# Reading a nanobody interface on an MPN domain protein

The target is an MPN domain-containing protein from Lysobacter gilvus. The starting nanobody covers a helix and nearby loops on its surface, mainly through CDR3, with help from CDR2 and the framework.

Target sequence: MRSAPTIEVCWMPRGIQQDLEELARDWEPLEVGGVLAGYWNGQAAIVTDFVGPGNDAQHHRYTFVPDDEYHVDEIARLYRESNGATTYLGDWHTHPSGTARLSPLDKRTLRRIANAPEARCPDPLMVLFAGSGHRWGTQVFTLGATRSLLPRSIVPVELRIF

Starting nanobody: EVQLVESGGGLVQPGGSLRLSCAASGVTYSTYAMGWFRQAPGKGREFVATHIDQKKGDRTNYADSVKGRFTISRDNAGNSVYLQMNSLRAEDTAVYYCLFLLINRDRSIRFAFYWGQGTQVTVSS

Predicted starting complex, target first:
Amino acid sequence: MRSAPTIEVCWMPRGIQQDLEELARDWEPLEVGGVLAGYWNGQAAIVTDFVGPGNDAQHHRYTFVPDDEYHVDEIARLYRESNGATTYLGDWHTHPSGTARLSPLDKRTLRRIANAPEARCPDPLMVLFAGSGHRWGTQVFTLGATRSLLPRSIVPVELRIF
Amino acid sequence: EVQLVESGGGLVQPGGSLRLSCAASGVTYSTYAMGWFRQAPGKGREFVATHIDQKKGDRTNYADSVKGRFTISRDNAGNSVYLQMNSLRAEDTAVYYCLFLLINRDRSIRFAFYWGQGTQVTVSS
Repeated sequence: MRSAPTIEVCWMPRGIQQDLEELARDWEPLEVGGVLAGYWNGQAAIVTDFVGPGNDAQHHRYTFVPDDEYHVDEIARLYRESNGATTYLGDWHTHPSGTARLSPLDKRTLRRIANAPEARCPDPLMVLFAGSGHRWGTQVFTLGATRSLLPRSIVPVELRIF
Repeated sequence: EVQLVESGGGLVQPGGSLRLSCAASGVTYSTYAMGWFRQAPGKGREFVATHIDQKKGDRTNYADSVKGRFTISRDNAGNSVYLQMNSLRAEDTAVYYCLFLLINRDRSIRFAFYWGQGTQVTVSS
């Protein structure tokens, strides 16, 4: 059993899920991605906002390189407008015609975010949209409980749409 | 770890000026955004100002209540941010908190918000 509190559920508004699936379709067969924002509540992550790729992002068939300046602007705006209530939850991206499985790069990214104490985000989310056209599956991952000398396992998070 | 220390608060008469400073320590990465929030007695935190470094030019944002009176700036060398407050009013009385938003260019840190301990500004006759 991993120690608490580990994130076990992600609440995502249906509108956000639909908007991200539309972005996925717009960019097929290339990947698209961005960040999710909202707040933490116990073992839950509550998604309130998303940030898309930005105009200077690089879209590739099997990877996505975000537009960092766009993401800074948007995350700062969300934080400012919420008076500090809305914060970073994790990353999202797509696997067009692929599976909802994390690549080695995805796993490394998730661990790097969690292992940066400056981020203050030990349980970041990685949200994958896999599929094509109008058939997308959504899977959410985070890091499990800390293990002594081994890397933290990557575990699924229950997605609840509301 | 990143620590932020605000200074420059104090008691000042209406119409007066103060300059707040915020120094960051423990920062090993470039910072992309710096700013200020404030909290008056009995109220929630309120956005005051941000400064964001961009390749396309720096951006500043101000709360409507302080536009034209407050100016945010940062030093050229790095990790300090300043708030010049002119024409101070009683409603500016609050604890002022500085804010840093960090992004790591090697993608090991995505976004983190850091807050200082606060510095008291009191505007009173």

All structures and binding outcomes here are predictions from modeled interfaces, not measurements. Numbering runs sequentially along each chain rather than by an antibody scheme. Mutations are always in the binder, and each mutant is compared with the template, the best design so far.

## CDR2 and CDR3 across the site

Would the K56N, F111Y mutant bind less well than the template?

Result: Yes, it is predicted to bind less well. In the template, Lys56 only grazes the target's Glu69, while Phe111 nestles among the target's His71, Val72, Ile75 and Tyr88. An added hydroxyl may suit this largely nonpolar pocket poorly, but the mutant cannot be placed reliably enough to tell.

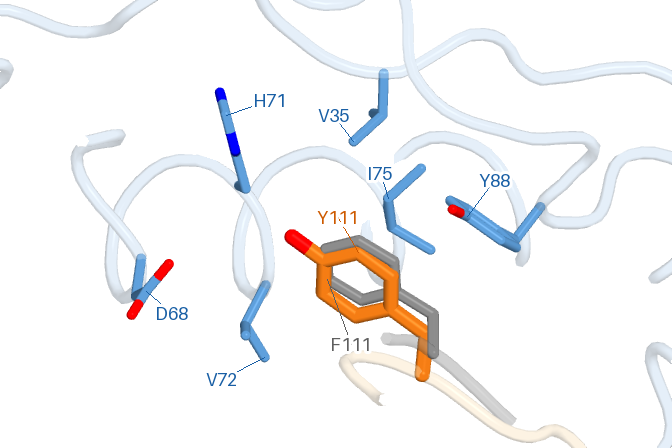
F111Y near the target's His71, Val72, Ile75 and Tyr88, with the old side chain gray, the new one orange and target residues blue. Each close-up shows one of several predicted models, with close polar atoms joined by dashes; the description keeps to bonds found in a majority of the models.

Do I109T and R110K strengthen binding?

Result: No, predicted binding weakens. The template's Ile109 rests on the target's Ala116 and Ala119, and Arg110 forms a salt bridge with the target's Asp91. Threonine offers less nonpolar surface, and lysine keeps the charge but lacks arginine's broad hydrogen-bonding group. Either could matter, as the new contacts are uncertain.

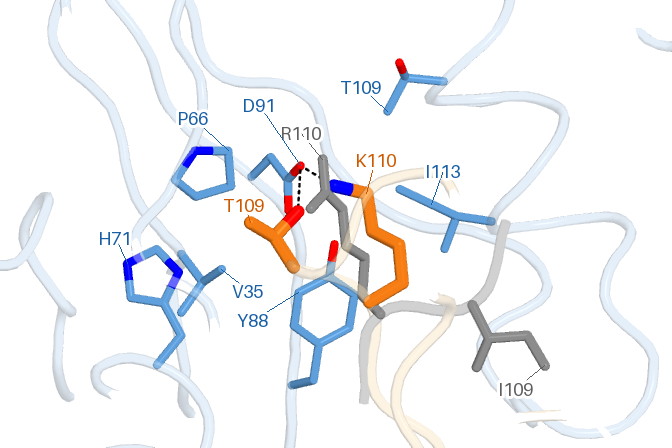
R110K and I109T near the target's Tyr88, Asp91 and Ile113.

Does the nanobody bind better with L99F, L101H and Y114Q?

Result: No, it is expected to bind worse. The template's Leu99 touches the target's Tyr79, Leu101 touches its Ala76, and Tyr114 lies against its Glu118 and Arg120. Polar replacements at 101 and 114 may sacrifice packing, although no dependable pose emerges to confirm this.

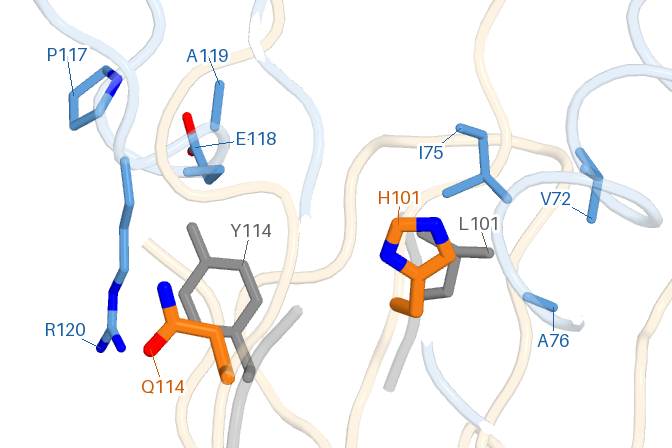
L101H and Y114Q overlaid on the template's pose, near the target's Ala76, Glu118 and Arg120.

Are Q54F, I103W and I109R likely to improve, impair or maintain binding?

Result: They likely impair it. The template's Gln54 hydrogen-bonds to the target's Asp73, which a phenylalanine side chain cannot do. Tryptophan adds bulk where Ile103 meets the target's Val72, and arginine puts charge where Ile109 meets alanines. The mutant's placement is unresolved, so these remain possible causes.

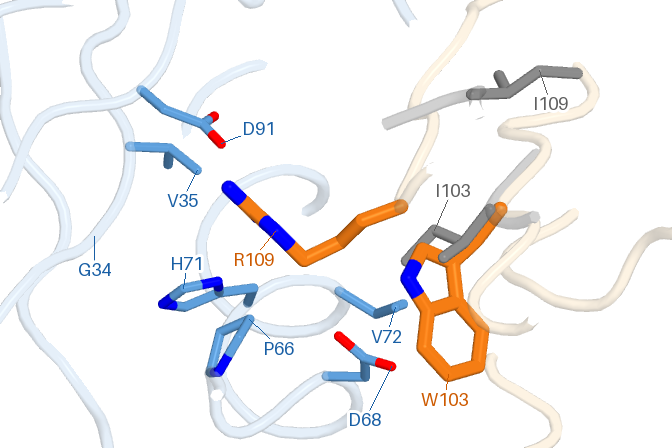
I109R and I103W overlaid on the template's pose, near the target's Asp68, Val72 and Asp91.

## The binder's Phe111 and its neighbors

Would the F111L, F113L mutant bind less well than the template?

Result: Yes, weaker binding is predicted, with no clear docking arrangement. Both original rings touch the target's Ile75, and Phe113 also meets its Tyr79. Leucine is still hydrophobic, so the loss suggests that size or flat shape matters at one or both positions.

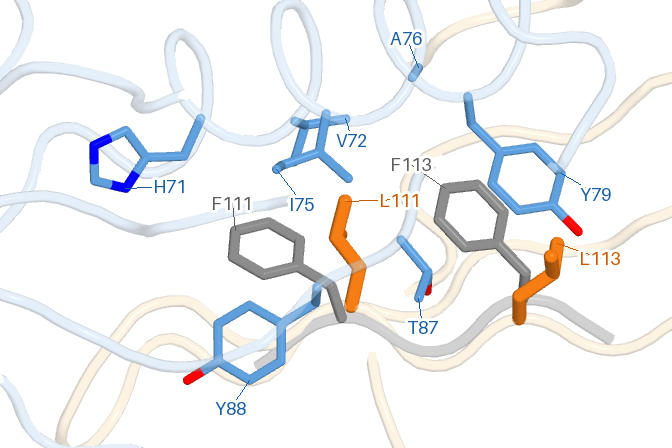
F111L and F113L overlaid on the template's pose, near the target's Ile75, Tyr79 and Tyr88.

Do I103P, I109P and F111V strengthen binding?

Result: No, computed binding gets weaker. All replace nonpolar side chains that lie against the target. Valine may underfill the Phe111 pocket, and prolines restrict the CDR3 backbone, but without a trustworthy pose no single mutation can be blamed.

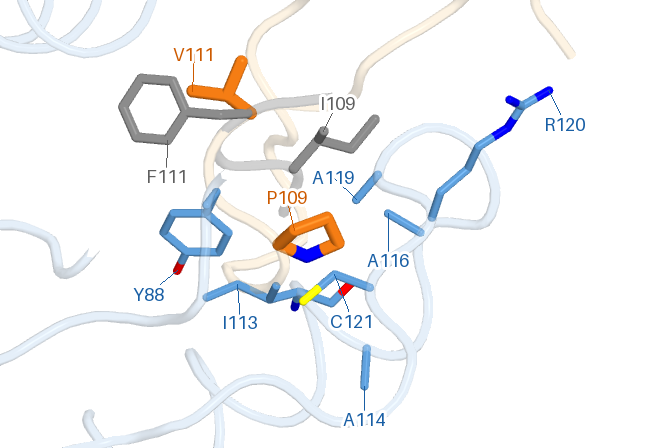
F111V and I109P overlaid on the template's pose, near the target's Tyr88, Ala116 and Ala119.

Does the nanobody bind better with R110E and F111V?

Result: No, the prediction is worse, and the mutant's position is uncertain. Glutamate reverses the charge that pairs with the target's Asp91, while valine removes the adjacent ring. Repulsion and lost packing are both plausible.

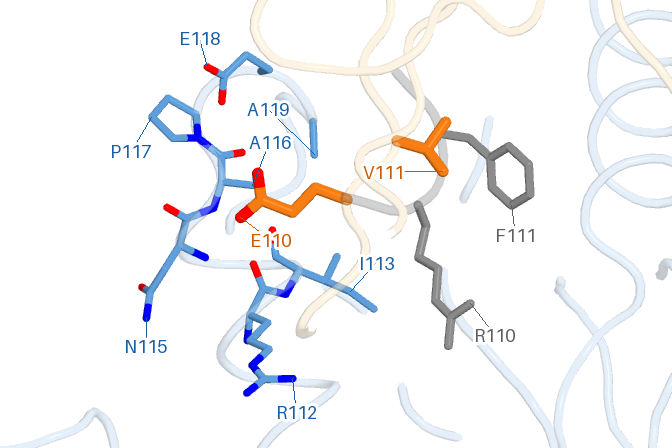
F111V and R110E overlaid on the template's pose, near the target's Arg112, Ile113 and Ala116.

## CDR1, CDR2 and the middle of CDR3

Are Y32W and S108L likely to improve, impair or maintain binding?

Result: They likely improve it, and this mutant becomes the template. Position 32 in CDR1 has no lasting target contact before or after. Ser108 touches the target's Arg112 and makes a backbone hydrogen bond with its Ile113, whereas Leu108 finds no stable partner.

The gains lie elsewhere: the binder's Arg110 adds a salt bridge to the target's Asp68 and packs against its Pro66 and His71. Meanwhile, the binder's Ala112 and Tyr114 release the target's Ala119 and Arg120, respectively. The loop may settle differently, but neither mutation can be credited alone.

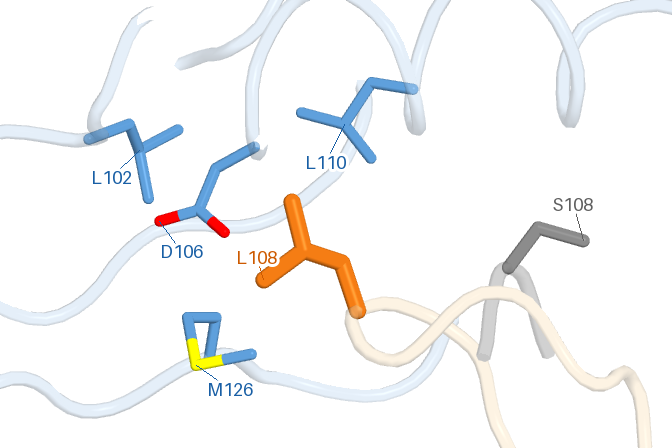
S108L with the old binder overlaid on the new pose, near the target's Leu102, Leu110 and Met126.

Would the Q54G, I103A, R110E mutant bind less well than the template?

Result: Yes, it is modeled to bind less well, and the pose moves. Gly54 loses glutamine's hydrogen bonds to the target's Glu69 and Asp73, and Ala103 only brushes the target's Val72. Glu110 gives up the salt bridges to the target's Asp68 and Asp91, as expected of an acid facing acids. New bonds from the binder's Lys56 and Arg59 to the target's Glu69 apparently do not compensate.

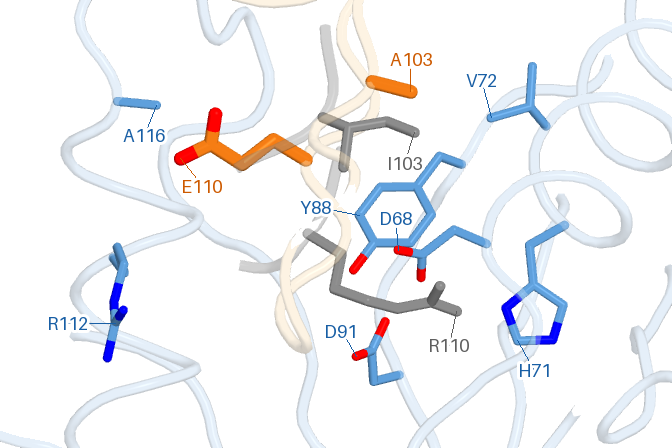
R110E and I103A near the target's Asp68, Val72 and Asp91.

## Around the target's His71 and Ile75

Do K56E and F111A strengthen binding?

Result: No, predicted binding gets much weaker, and no credible pose remains. Alanine removes the ring that fills the pocket beside the target's His71 and Ile75, probably leaving a gap. Glu56 could also repel the target's Glu69, which the lysine skims.

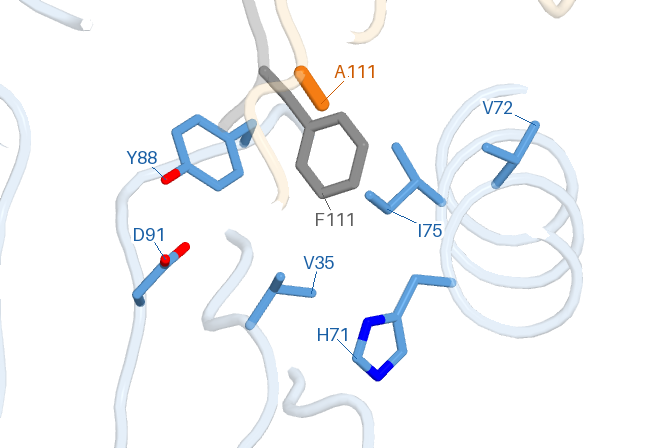
F111A near the target's His71, Val72, Ile75 and Tyr88.

Does the nanobody bind better with R107K and F111Y?

Result: No, it is predicted to bind worse. Position 107 trades faint contact with the target's Pro66 and Thr109 for faint contact with its Arg112. Tyr111 stays in the pocket, exchanging the target's Val72 for Val35 and hydrogen-bonding to its His71. However, the binder's Arg110 loses its own bond to His71 and its salt bridge to the target's Asp68. The hydroxyl may compete with the arginine, though R107K could contribute.

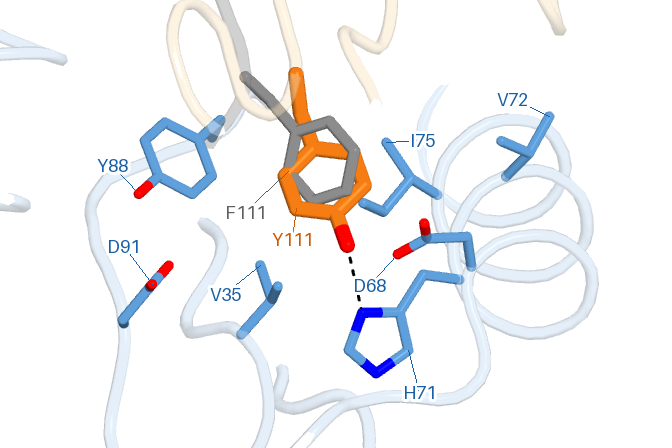
F111Y near the target's Val35, Asp68, His71 and Tyr88.

Are L101Q, L108H and F111M likely to improve, impair or maintain binding?

Result: They likely impair it greatly. In this template, Leu101 and Phe111 both press on the target's Ile75, while Leu108 has no regular partner. Polar glutamine and flexible methionine may cover that hydrophobic patch poorly, but the modeled complex is too uncertain to show it.

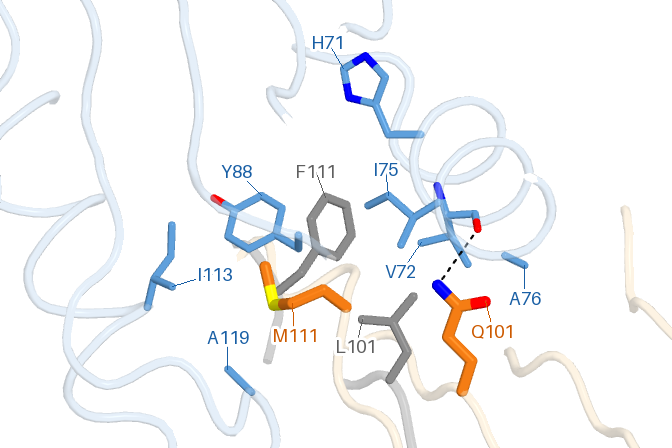
F111M and L101Q near the target's Val72, Ile75 and Tyr88.

Would the I109L, F111W, F113M mutant bind less well than the template?

Result: Yes, far less well by prediction, with no settled pose. The template's Ile109 only just reaches the target's Ile113, so the ring changes are likelier causes. Tryptophan may overfill the Phe111 pocket, and methionine removes a flat face from the target's Ile75 and Tyr79.

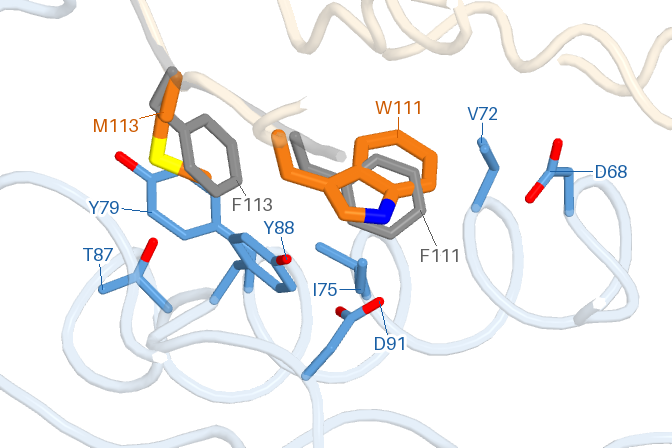
F111W and F113M overlaid on the template's pose, near the target's Ile75, Tyr79 and Tyr88.

## The CDR3 stretch before Arg110

Do I52A, D106S and I109L strengthen binding?

Result: No, computed binding falls sharply, and the mutant cannot be positioned with confidence. Serine cannot keep the salt bridge between the binder's Asp106 and the target's Arg112. Ile52 in CDR2 and Ile109 touch the target only lightly, so the contacts do not fully explain such a large drop.

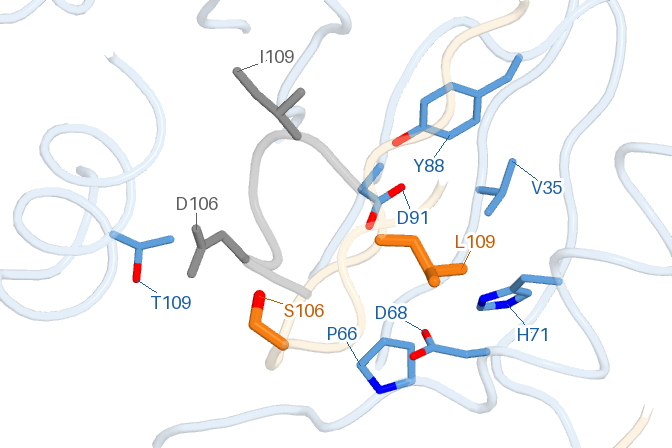
I109L and D106S overlaid on the template's pose, near the target's Tyr88, Asp91 and Thr109.

Does the nanobody bind better with R105S, L108F and I109P?

Result: Yes, it is predicted to bind far better, and these mutations are kept. Arg105 and Leu108 have no persistent contacts in the template. Now Ser105 hydrogen-bonds to the target's Asp68, and Phe108 lies against the target's Thr109, Leu110, Pro124, Leu125 and Met126, with a backbone hydrogen bond to its Arg112. Pro109 moves onto the target's Tyr88 and Pro124, and the binder's Arg110 gains a backbone hydrogen bond to that tyrosine.

A broad ring suits this mostly hydrophobic patch, and proline may hold the loop in place. The mutations arrive together, however, and I109P also appears in a weaker mutant, so its value may depend on its neighbors.

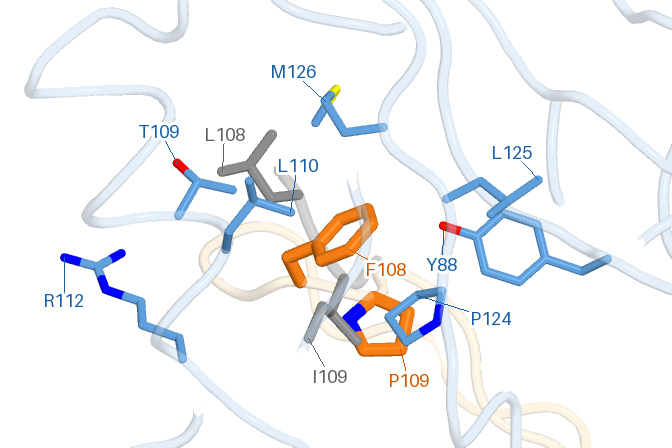
L108F and I109P near the target's Tyr88, Leu110, Pro124, Leu125 and Met126.

## The whole interface

This last mutant is the best design overall, carrying Y32W, R105S, S108F and I109P relative to the start. It is predicted to bind far better than the starting nanobody, though its interface is modeled with only moderate confidence.

Final sequence: EVQLVESGGGLVQPGGSLRLSCAASGVTYSTWAMGWFRQAPGKGREFVATHIDQKKGDRTNYADSVKGRFTISRDNAGNSVYLQMNSLRAEDTAVYYCLFLLINSDRFPRFAFYWGQGTQVTVSS

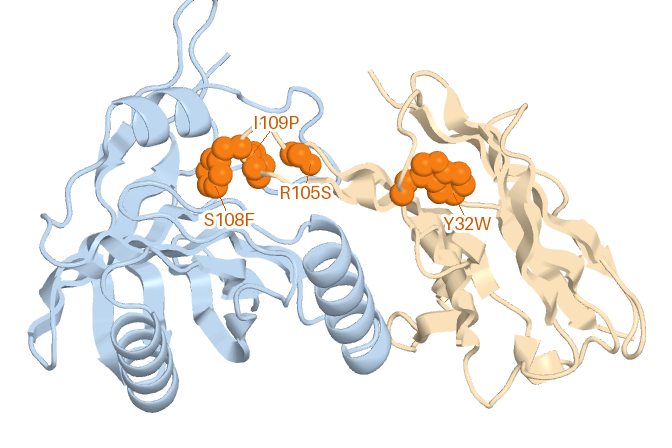
The final complex, with the target pale blue, the binder pale orange and side chains that differ from the start as orange spheres.

The predictions favor a hydrophobic core in CDR3. Keep the binder's Phe111 against the target's His71, Val72, Ile75 and Tyr88, supported by Leu99, Leu101, Ile103 and Phe113 along the same helix. Extend that core with Phe108 and Pro109 toward the target's Leu110 and Pro124 to Met126.

They also favor complementary polar groups: the binder's Arg110 for the target's Asp68 and Asp91, Ser105 for Asp68, and Gln54 and Arg59 toward Glu69 and Asp73.

Avoid an acid at binder position 110, polar replacements at 101, and smaller, larger or more polar substitutes for Phe111. Every mutant with such a change fares worse in the predictions, though each also carries other mutations.